# A minibinder against a Dialister purine-nucleoside phosphorylase

A proline stood out in this site, offering its nonpolar ring from a glycine-rich loop. It belonged to the target, a purine-nucleoside phosphorylase from Dialister, or possibly one domain of that protein. Every structure and binding outcome described here was predicted by computer rather than measured.

Target sequence: MKVIVSACLLGVPCRYKGGANTDKGVISFVAGMDVIPVCPEVAAGMPIPRPPVEILRGRIVRKDGTDMDEIYRAGARKIMKEIEGEDIAFAILKARSPTCGVHEVYDGTFSGTRVPGEGVFAAMLKEAGIPVYDEEDLAAGRIPMDIESEERNADRRN

Starting minibinder, 86 residues: MKKKRKELKKAYKEFKKEYKKKRKKLRKKGSEEAKEFEEEMDEMIKSVEIFFALEDYNLRENEELFKAAQQAFKEILEELEELIER

Co-folded model of the target and the binder:
């Protein structure tokens, strides 16, 4: 079975300003799985570095108000198309990203203010029935301890 | 053999070598901007070193993503040069 992981959690320098968010816990947890690294912003054709974006009133915007929503959603859909028909067990996405945020996002004021919500790619994965977690879920023990057993059970039914 | 990952590692090594050569000039600037840049680079280097030190994972190749990361190293070096000359 295959797992989707936000590439910056794996140490790929794909953040909007060129850094990474390497998470050793995430790397250890997915060790031995078939890991699919993703960055919806890069899939949308965005460079590294790039202007930061946040979600404002349901749309992805730059600080100057430029509406980037259709471009970023197209990037997320591109990834969804690439994984179509694959048996994806779950995803671990970067917390608070406007594309990958699972529980929270920034509020569109570019001030560090957090609100409940989800990124556009996280939403698409959830709609496809793929379990979605972030690196903070893993650190808090919120990812099921028997996820390996669930994978083995699914394999046996096939 | 993970060809695209090896290419990214080579690009990273070249980036780190160039950054280390220029870091002395950056430190001579002494500005708050220069100090912030060095801190950001040190954090990025730590993160990327972890990525390349973990060779026992089955990571799917992503050519578009790895090429974008390689280009990012070049853009960062250009930003560094501008900061030094400012």

In the starting model, the binder's second and third helices both rested against that proline, the target's Pro13. The loop between them ran along a target strand, making backbone hydrogen bonds with Val35. Each candidate was built from, and compared with, the best design so far, called the template.

## 1. Glu79→Arg

Glu79→Arg, in the binder's third helix, ranked far better than the starting design and became the template. Neither side chain made steady contact with the target. Elsewhere, the binder's Tyr57 settled against the target's Ile27 and Val30 and hydrogen-bonded to the Ile27 backbone, while binder Leu59 left Pro37. Reversing the charge may have influenced the binder's fold or placement, but no direct contact explained the gain.

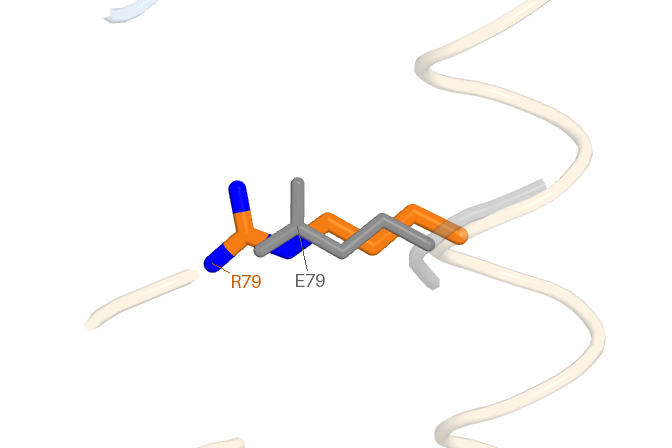
Glu79→Arg, with the old side chain gray and the new one orange; target residues, blue in these close-ups, were too distant to be drawn here. In every panel, a dashed line is a polar contact in that particular model; some don't hold up in repeat predictions, and the text doesn't count them.

## 2. Val48→Tyr

Val48→Tyr was computed to be strongly unfavorable, so valine stayed. Both residues touched the target's Pro13 from the second helix. With tyrosine, however, binder Phe51 lost the target's Leu10, and binder Tyr57 lost its hydrogen bond to Ile27. The large ring probably lacked room and shifted the helix.

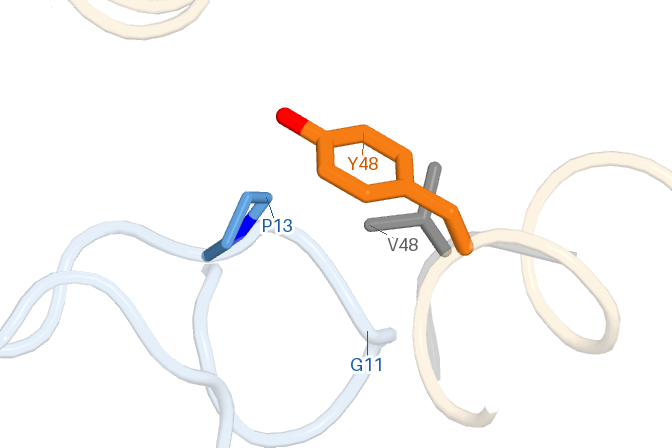
Val48→Tyr beside the target's Gly11 and Pro13.

## 3. Ala72→Tyr

Another tyrosine mutation, Ala72→Tyr, ranked better and was carried forward. From the third helix, alanine had reached only the target's Ile48. Tyrosine added Pro13, Gly18 and Pro49, along with a hydrogen bond to the Gly19 backbone, although binder Ala68 slipped off Val42. There seemed to be space here for a flat ring, with exposed backbone to receive its hydroxyl.

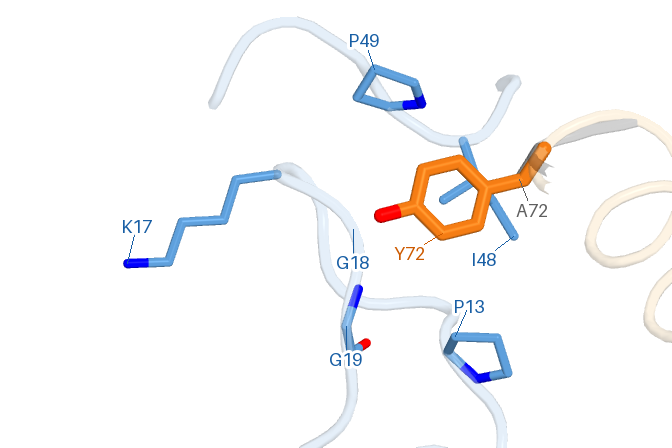
Ala72→Tyr among the target's Pro13, Gly18, Gly19, Ile48 and Pro49.

## 4. Leu8→Phe + Ser47→Asp + Ala69→Val

Leu8→Phe + Ser47→Asp + Ala69→Val was computed to be favorable, and all three mutations entered the template. In the second helix, Ser47 had only grazed the target's Gly11, Ala20 and Thr22; aspartate fitted against the first two and hydrogen-bonded to Thr22. Binder Val69 kept alanine's contact with Pro13, while its neighbors Tyr72 and Phe73 lost theirs. Position 8, in the first helix, stayed clear of the target. The new hydrogen bond was a plausible contributor, but the credit could not be divided.

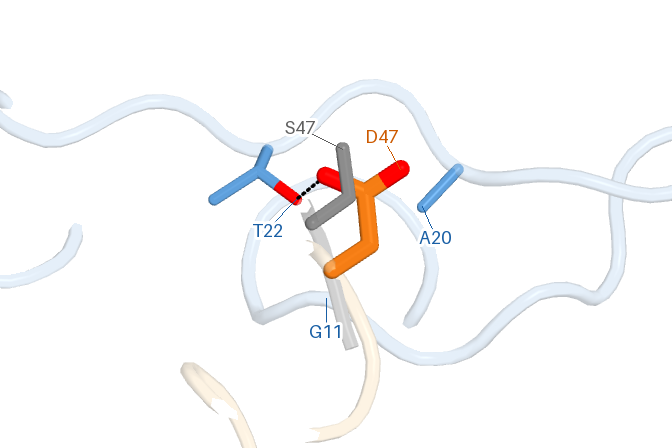
Ser47→Asp with the target's Gly11, Ala20 and Thr22.

## 5. Asn58→Ser

Asn58→Ser left the ranking about where it was, and the template kept asparagine. In the binder's connecting loop, serine preserved both the hydrogen bond to the target's Asp34 and the backbone pairing with Val35. Either small polar residue apparently sufficed.

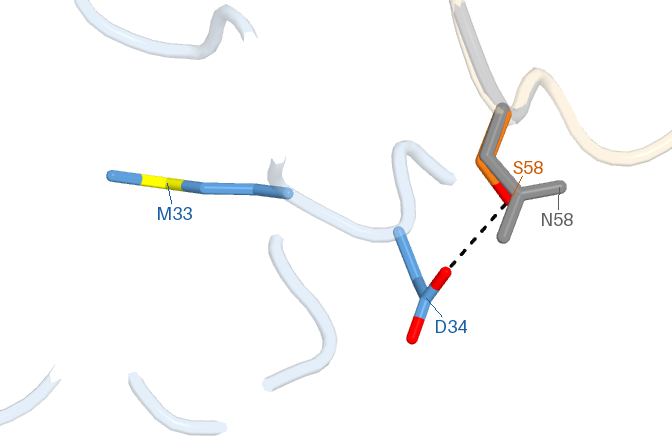
Asn58→Ser near the target's Met33 and Asp34.

## 6. Arg60→Lys

Arg60→Lys was computed to be neutral and was not retained. Like arginine, lysine in this loop position lay against the target's Ile36, formed a salt bridge with Glu86 and kept the backbone bond to Val35. It also avoided arginine's close approach to the positively charged target Lys2, to no evident benefit.

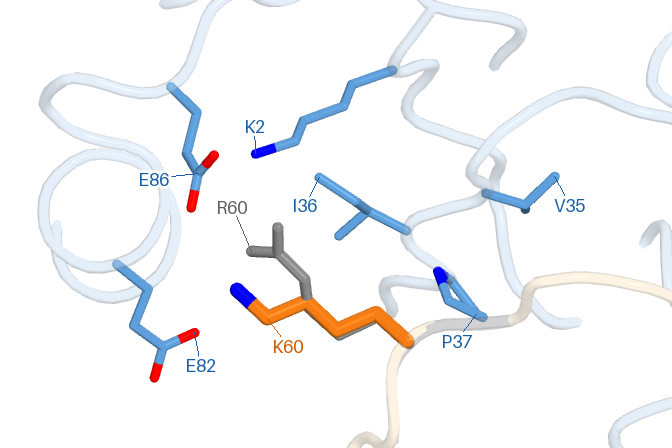
Arg60→Lys with the target's Lys2, Val35, Ile36 and Glu86.

## 7. Leu59→Phe + Val69→Leu + Tyr72→Arg

The candidate carrying Leu59→Phe + Val69→Leu + Tyr72→Arg ranked worse and was set aside. Binder Phe59 reached beyond the target's Val35 to Leu10 and Pro37, and Leu69 added Ile48 to its contact with Pro13. Binder Arg72 hydrogen-bonded to the Gly18 backbone and still touched Ile48, but gave up Pro49. Losing the aromatic ring may have cost something, though crowding at the other positions was also possible.

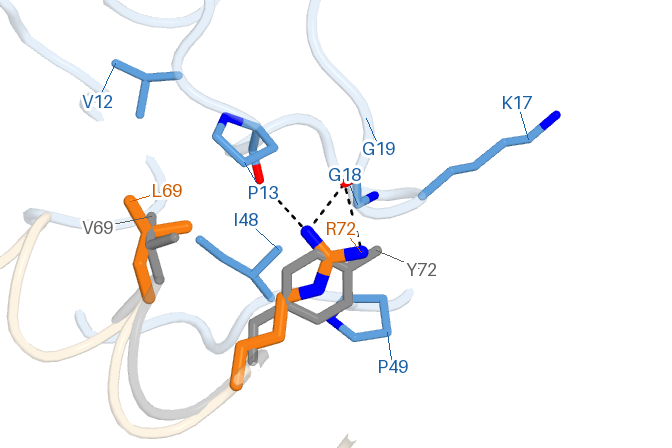
Tyr72→Arg and Val69→Leu near the target's Pro13, Gly18, Ile48 and Pro49.

## 8. Tyr57→Ser

With Tyr57→Ser, the ranking hardly moved, and the template stood. This loop mutation removed the hydrogen bond to the target's Ile27 and the packing on Ile27, Val30 and Ala31. Meanwhile, binder Leu54 found Leu10 and binder Leu59 found Pro37, perhaps compensating. Tyr57 thus looked dispensable, which made its contacts a doubtful explanation for the first candidate's gain.

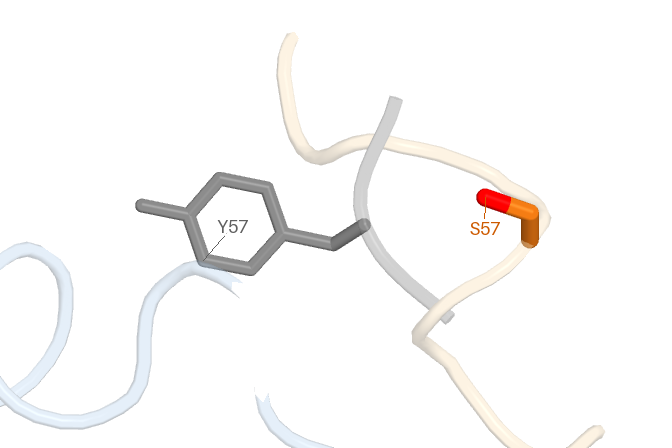
Tyr57→Ser, with the old binder laid onto the new pose and no target residue near enough to be drawn.

## 9. Phe51→Tyr

Phe51→Tyr ranked level with the template, which kept phenylalanine. Either ring, projecting from the second helix, covered the target's Leu10, Gly11 and Val12. This nonpolar patch accommodated the hydroxyl but offered it no hydrogen bond.

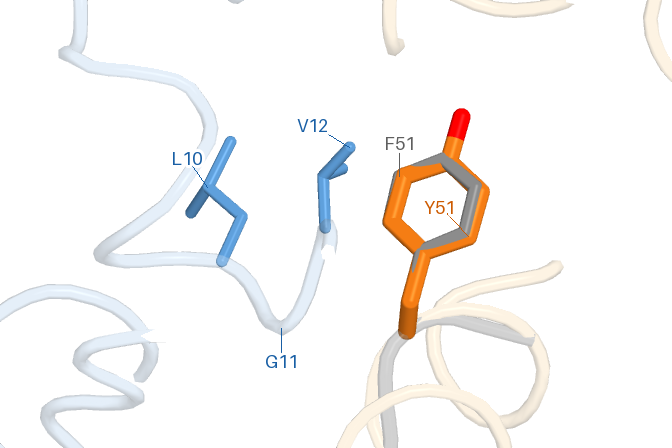
Phe51→Tyr against the target's Leu10, Gly11 and Val12.

## 10. Phe51→Gly + Leu59→Lys + Val69→Met

Together, Phe51→Gly + Leu59→Lys + Val69→Met ranked far worse, and none was kept. Binder Gly51 retained only a faint touch on the target's Leu10, Lys59 lost Val35, and Met69 added Val12 to its contact with Pro13. Binder Tyr57 also came away from Ile27 and Val30. Stripping nonpolar cover from the interface was a likely cause, and glycine could have loosened the helix, but no mutation was tested alone.

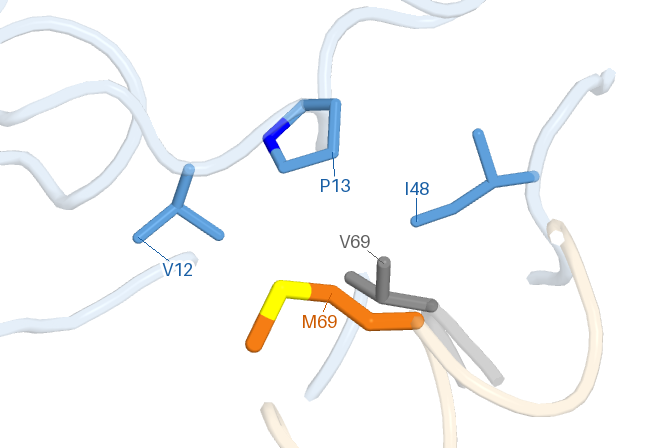
Val69→Met with the target's Val12, Pro13 and Ile48.

## 11. Glu75→Arg

Glu75→Arg was computed to make little difference and was dropped. Glutamate in the third helix had just brushed the target's Ile48 and Pro49. Arginine hydrogen-bonded to the Ile48 backbone, and binder Tyr72 regained Pro13. A bond at the rim of the interface, competing with water, may simply have been worth little.

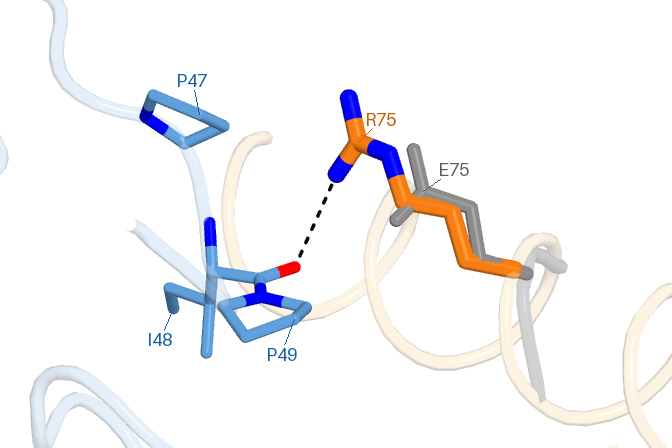
Glu75→Arg beside the target's Pro47, Ile48 and Pro49.

## 12. Met44→Leu + Asn58→Lys + Glu64→Lys

Met44→Leu + Asn58→Lys + Glu64→Lys ranked about the same, leaving the template unchanged. Binder Leu44 took over methionine's contact with the target's Pro13. Binder Lys58 lost the hydrogen bond to Asp34 but preserved the backbone pairing with Val35. At binder position 64, the salt bridge to Lys78 gave way to a meeting of like charges, and lysine hydrogen-bonded to the Ala43 backbone. These differences were either minor or offset one another.

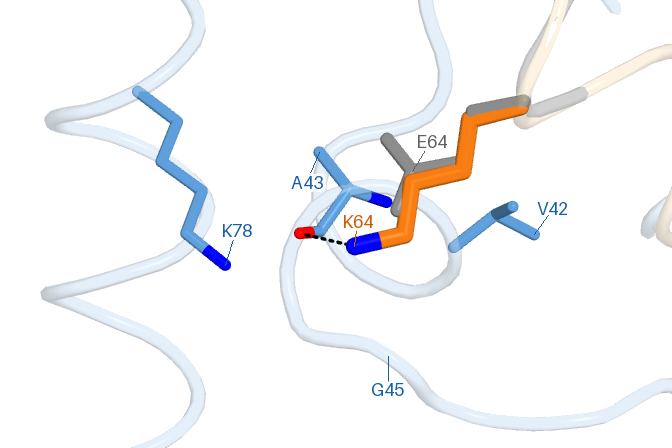
Glu64→Lys with the target's Val42, Ala43 and Lys78.

## 13. Ala68→Lys

The computed effect of Ala68→Lys was negligible, so alanine remained. Both side chains rested on the target's Val42 from the third helix. Lysine's hydrocarbon stem presumably supplied the contact while its charge stayed in solvent.

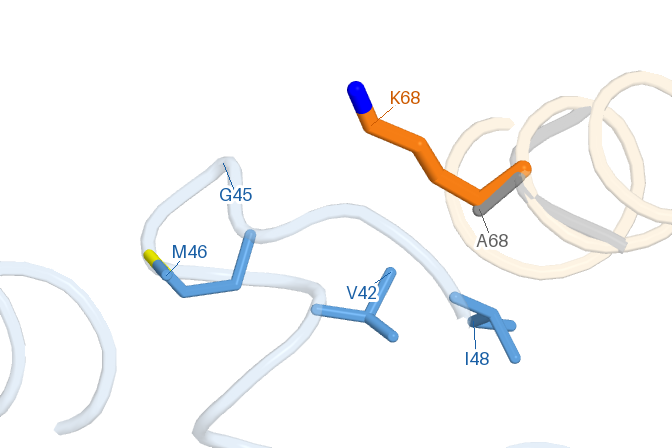
Ala68→Lys near the target's Val42, Met46 and Ile48.

## 14. Val48→Ser

Val48→Ser ranked alongside the template without replacing it. Serine traded valine's packing on the target's Pro13 for a hydrogen bond to the Gly11 backbone. Next door, binder Asp47 left Gly11 and Ala20, and its bond to Thr22 became one involving backbone. Set beside the tyrosine result, this suggested that size mattered more than polarity at binder position 48.

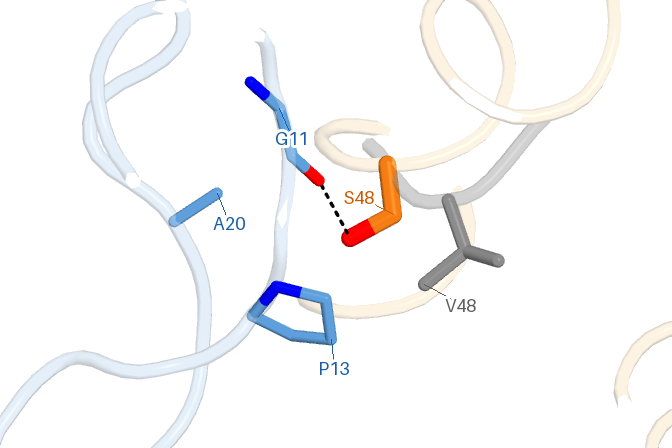
Val48→Ser with the target's Gly11, Pro13 and Ala20.

## 15. Asp47→Val

Asp47→Val was computed to be highly unfavorable, and aspartate was retained. The prediction could not place this binder reliably, so there were no new contacts to interpret. Valine could not reproduce aspartate's side-chain hydrogen bond to the target's Thr22, and its branched, nonpolar shape may have fitted poorly against Gly11 and Ala20.

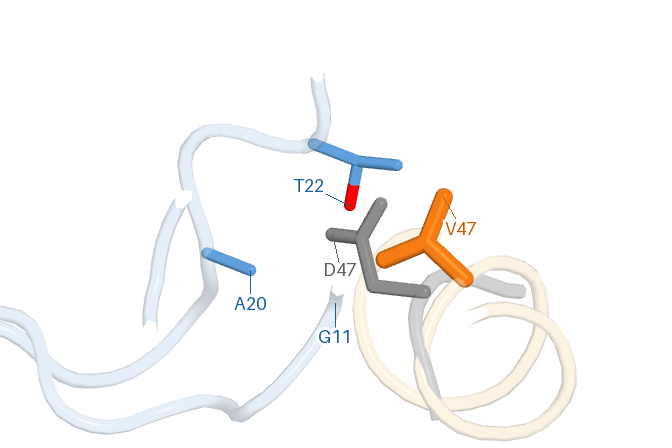
Asp47→Val, with the variant laid onto the earlier design's pose beside the target's Gly11, Ala20 and Thr22.

## 16. Asp47→Asn

At the same position, Asp47→Asn was computed to be neutral and was not adopted. Asparagine kept the packing on the target's Gly11 and Ala20 and the hydrogen bond to Thr22, while binder Leu54 picked up Leu10. The position appeared to need a compact hydrogen-bonding group, with the negative charge optional.

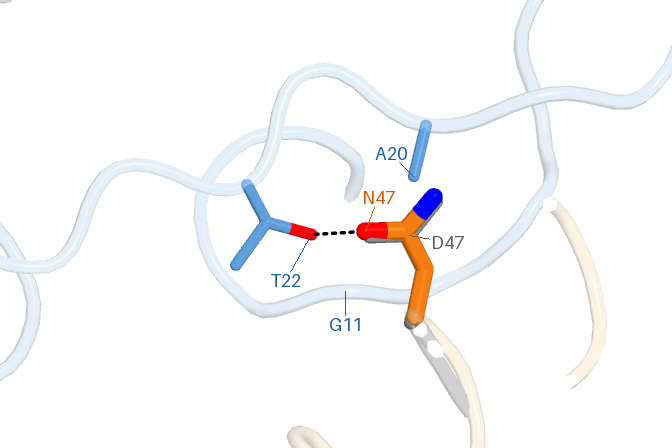
Asp47→Asn against the target's Gly11, Ala20 and Thr22.

## 17. Glu64→Ile

Glu64→Ile ranked much like the template, which again stood. Near the start of the third helix, isoleucine gave up the salt bridge to the target's Lys78 and made only glancing contact with Val42. As the lysine variant had hinted, that charge pair seemed to contribute little.

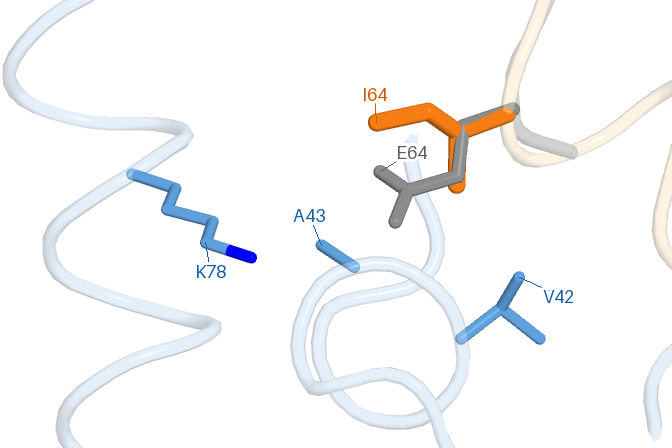
Glu64→Ile near the target's Val42, Ala43 and Lys78.

## 18. Phe51→Val + Asn58→Ser + Glu75→Gln

Phe51→Val + Asn58→Ser + Glu75→Gln ranked worse and was discarded. Binder Val51 held the target's Gly11 and Val12 but fell short of Leu10. Binder Ser58 kept only its backbone bond to Val35, Gln75 bonded to the Ile48 backbone, and Tyr57 left Ile27 and Val30. Since Asn58→Ser alone had been neutral, as had arginine at 75, the missing ring at 51 was the leading suspect, though an unproven one.

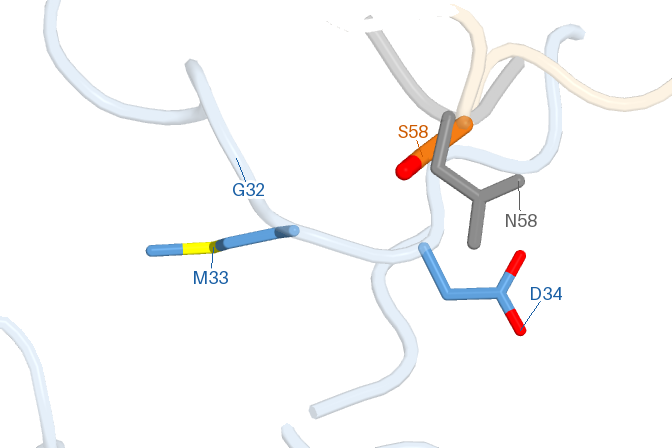
Asn58→Ser beside the target's Gly32, Met33 and Asp34.

## The resulting design and the target's preferences

The best design was candidate 4, carrying Leu8→Phe + Ser47→Asp + Ala69→Val + Ala72→Tyr + Glu79→Arg. It ranked far better than the start, and its interface was predicted with confidence.

Final sequence: MKKKRKEFKKAYKEFKKEYKKKRKKLRKKGSEEAKEFEEEMDEMIKDVEIFFALEDYNLRENEELFKAVQQYFKEILERLEELIER

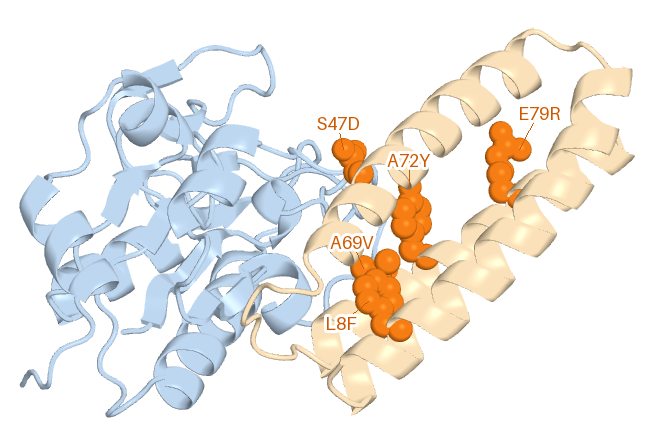
The whole final complex, with the target pale blue, the binder pale orange and the side chains that differ from the start as orange spheres.

The predictions favored a close fit between the binder's second helix and the target loop around Pro13. Binder position 47 did best with aspartate or asparagine facing the target's Thr22, and position 48 with something small, such as valine or serine. Position 51 accepted either aromatic ring tried over the target's Leu10, Gly11 and Val12. On the third helix, the models preferred tyrosine at 72, spanning the target's Gly18, Ile48 and Pro49, and arginine at 79, for reasons the contacts left open.

The modelled interface also retained backbone pairing from binder positions 58 and 60 to the target's Val35, with nonpolar packing from binder Leu59, Leu65 and Val69. Side chains at binder positions 57, 58, 64, 68 and 75 were more forgiving, and either positive residue served at 60. What the predictions disfavored most clearly was a bulky ring at binder position 48 or a branched nonpolar residue at 47. On weaker evidence, drawn from combined mutations, they also argued against giving up the aromatic rings at 51 and 72.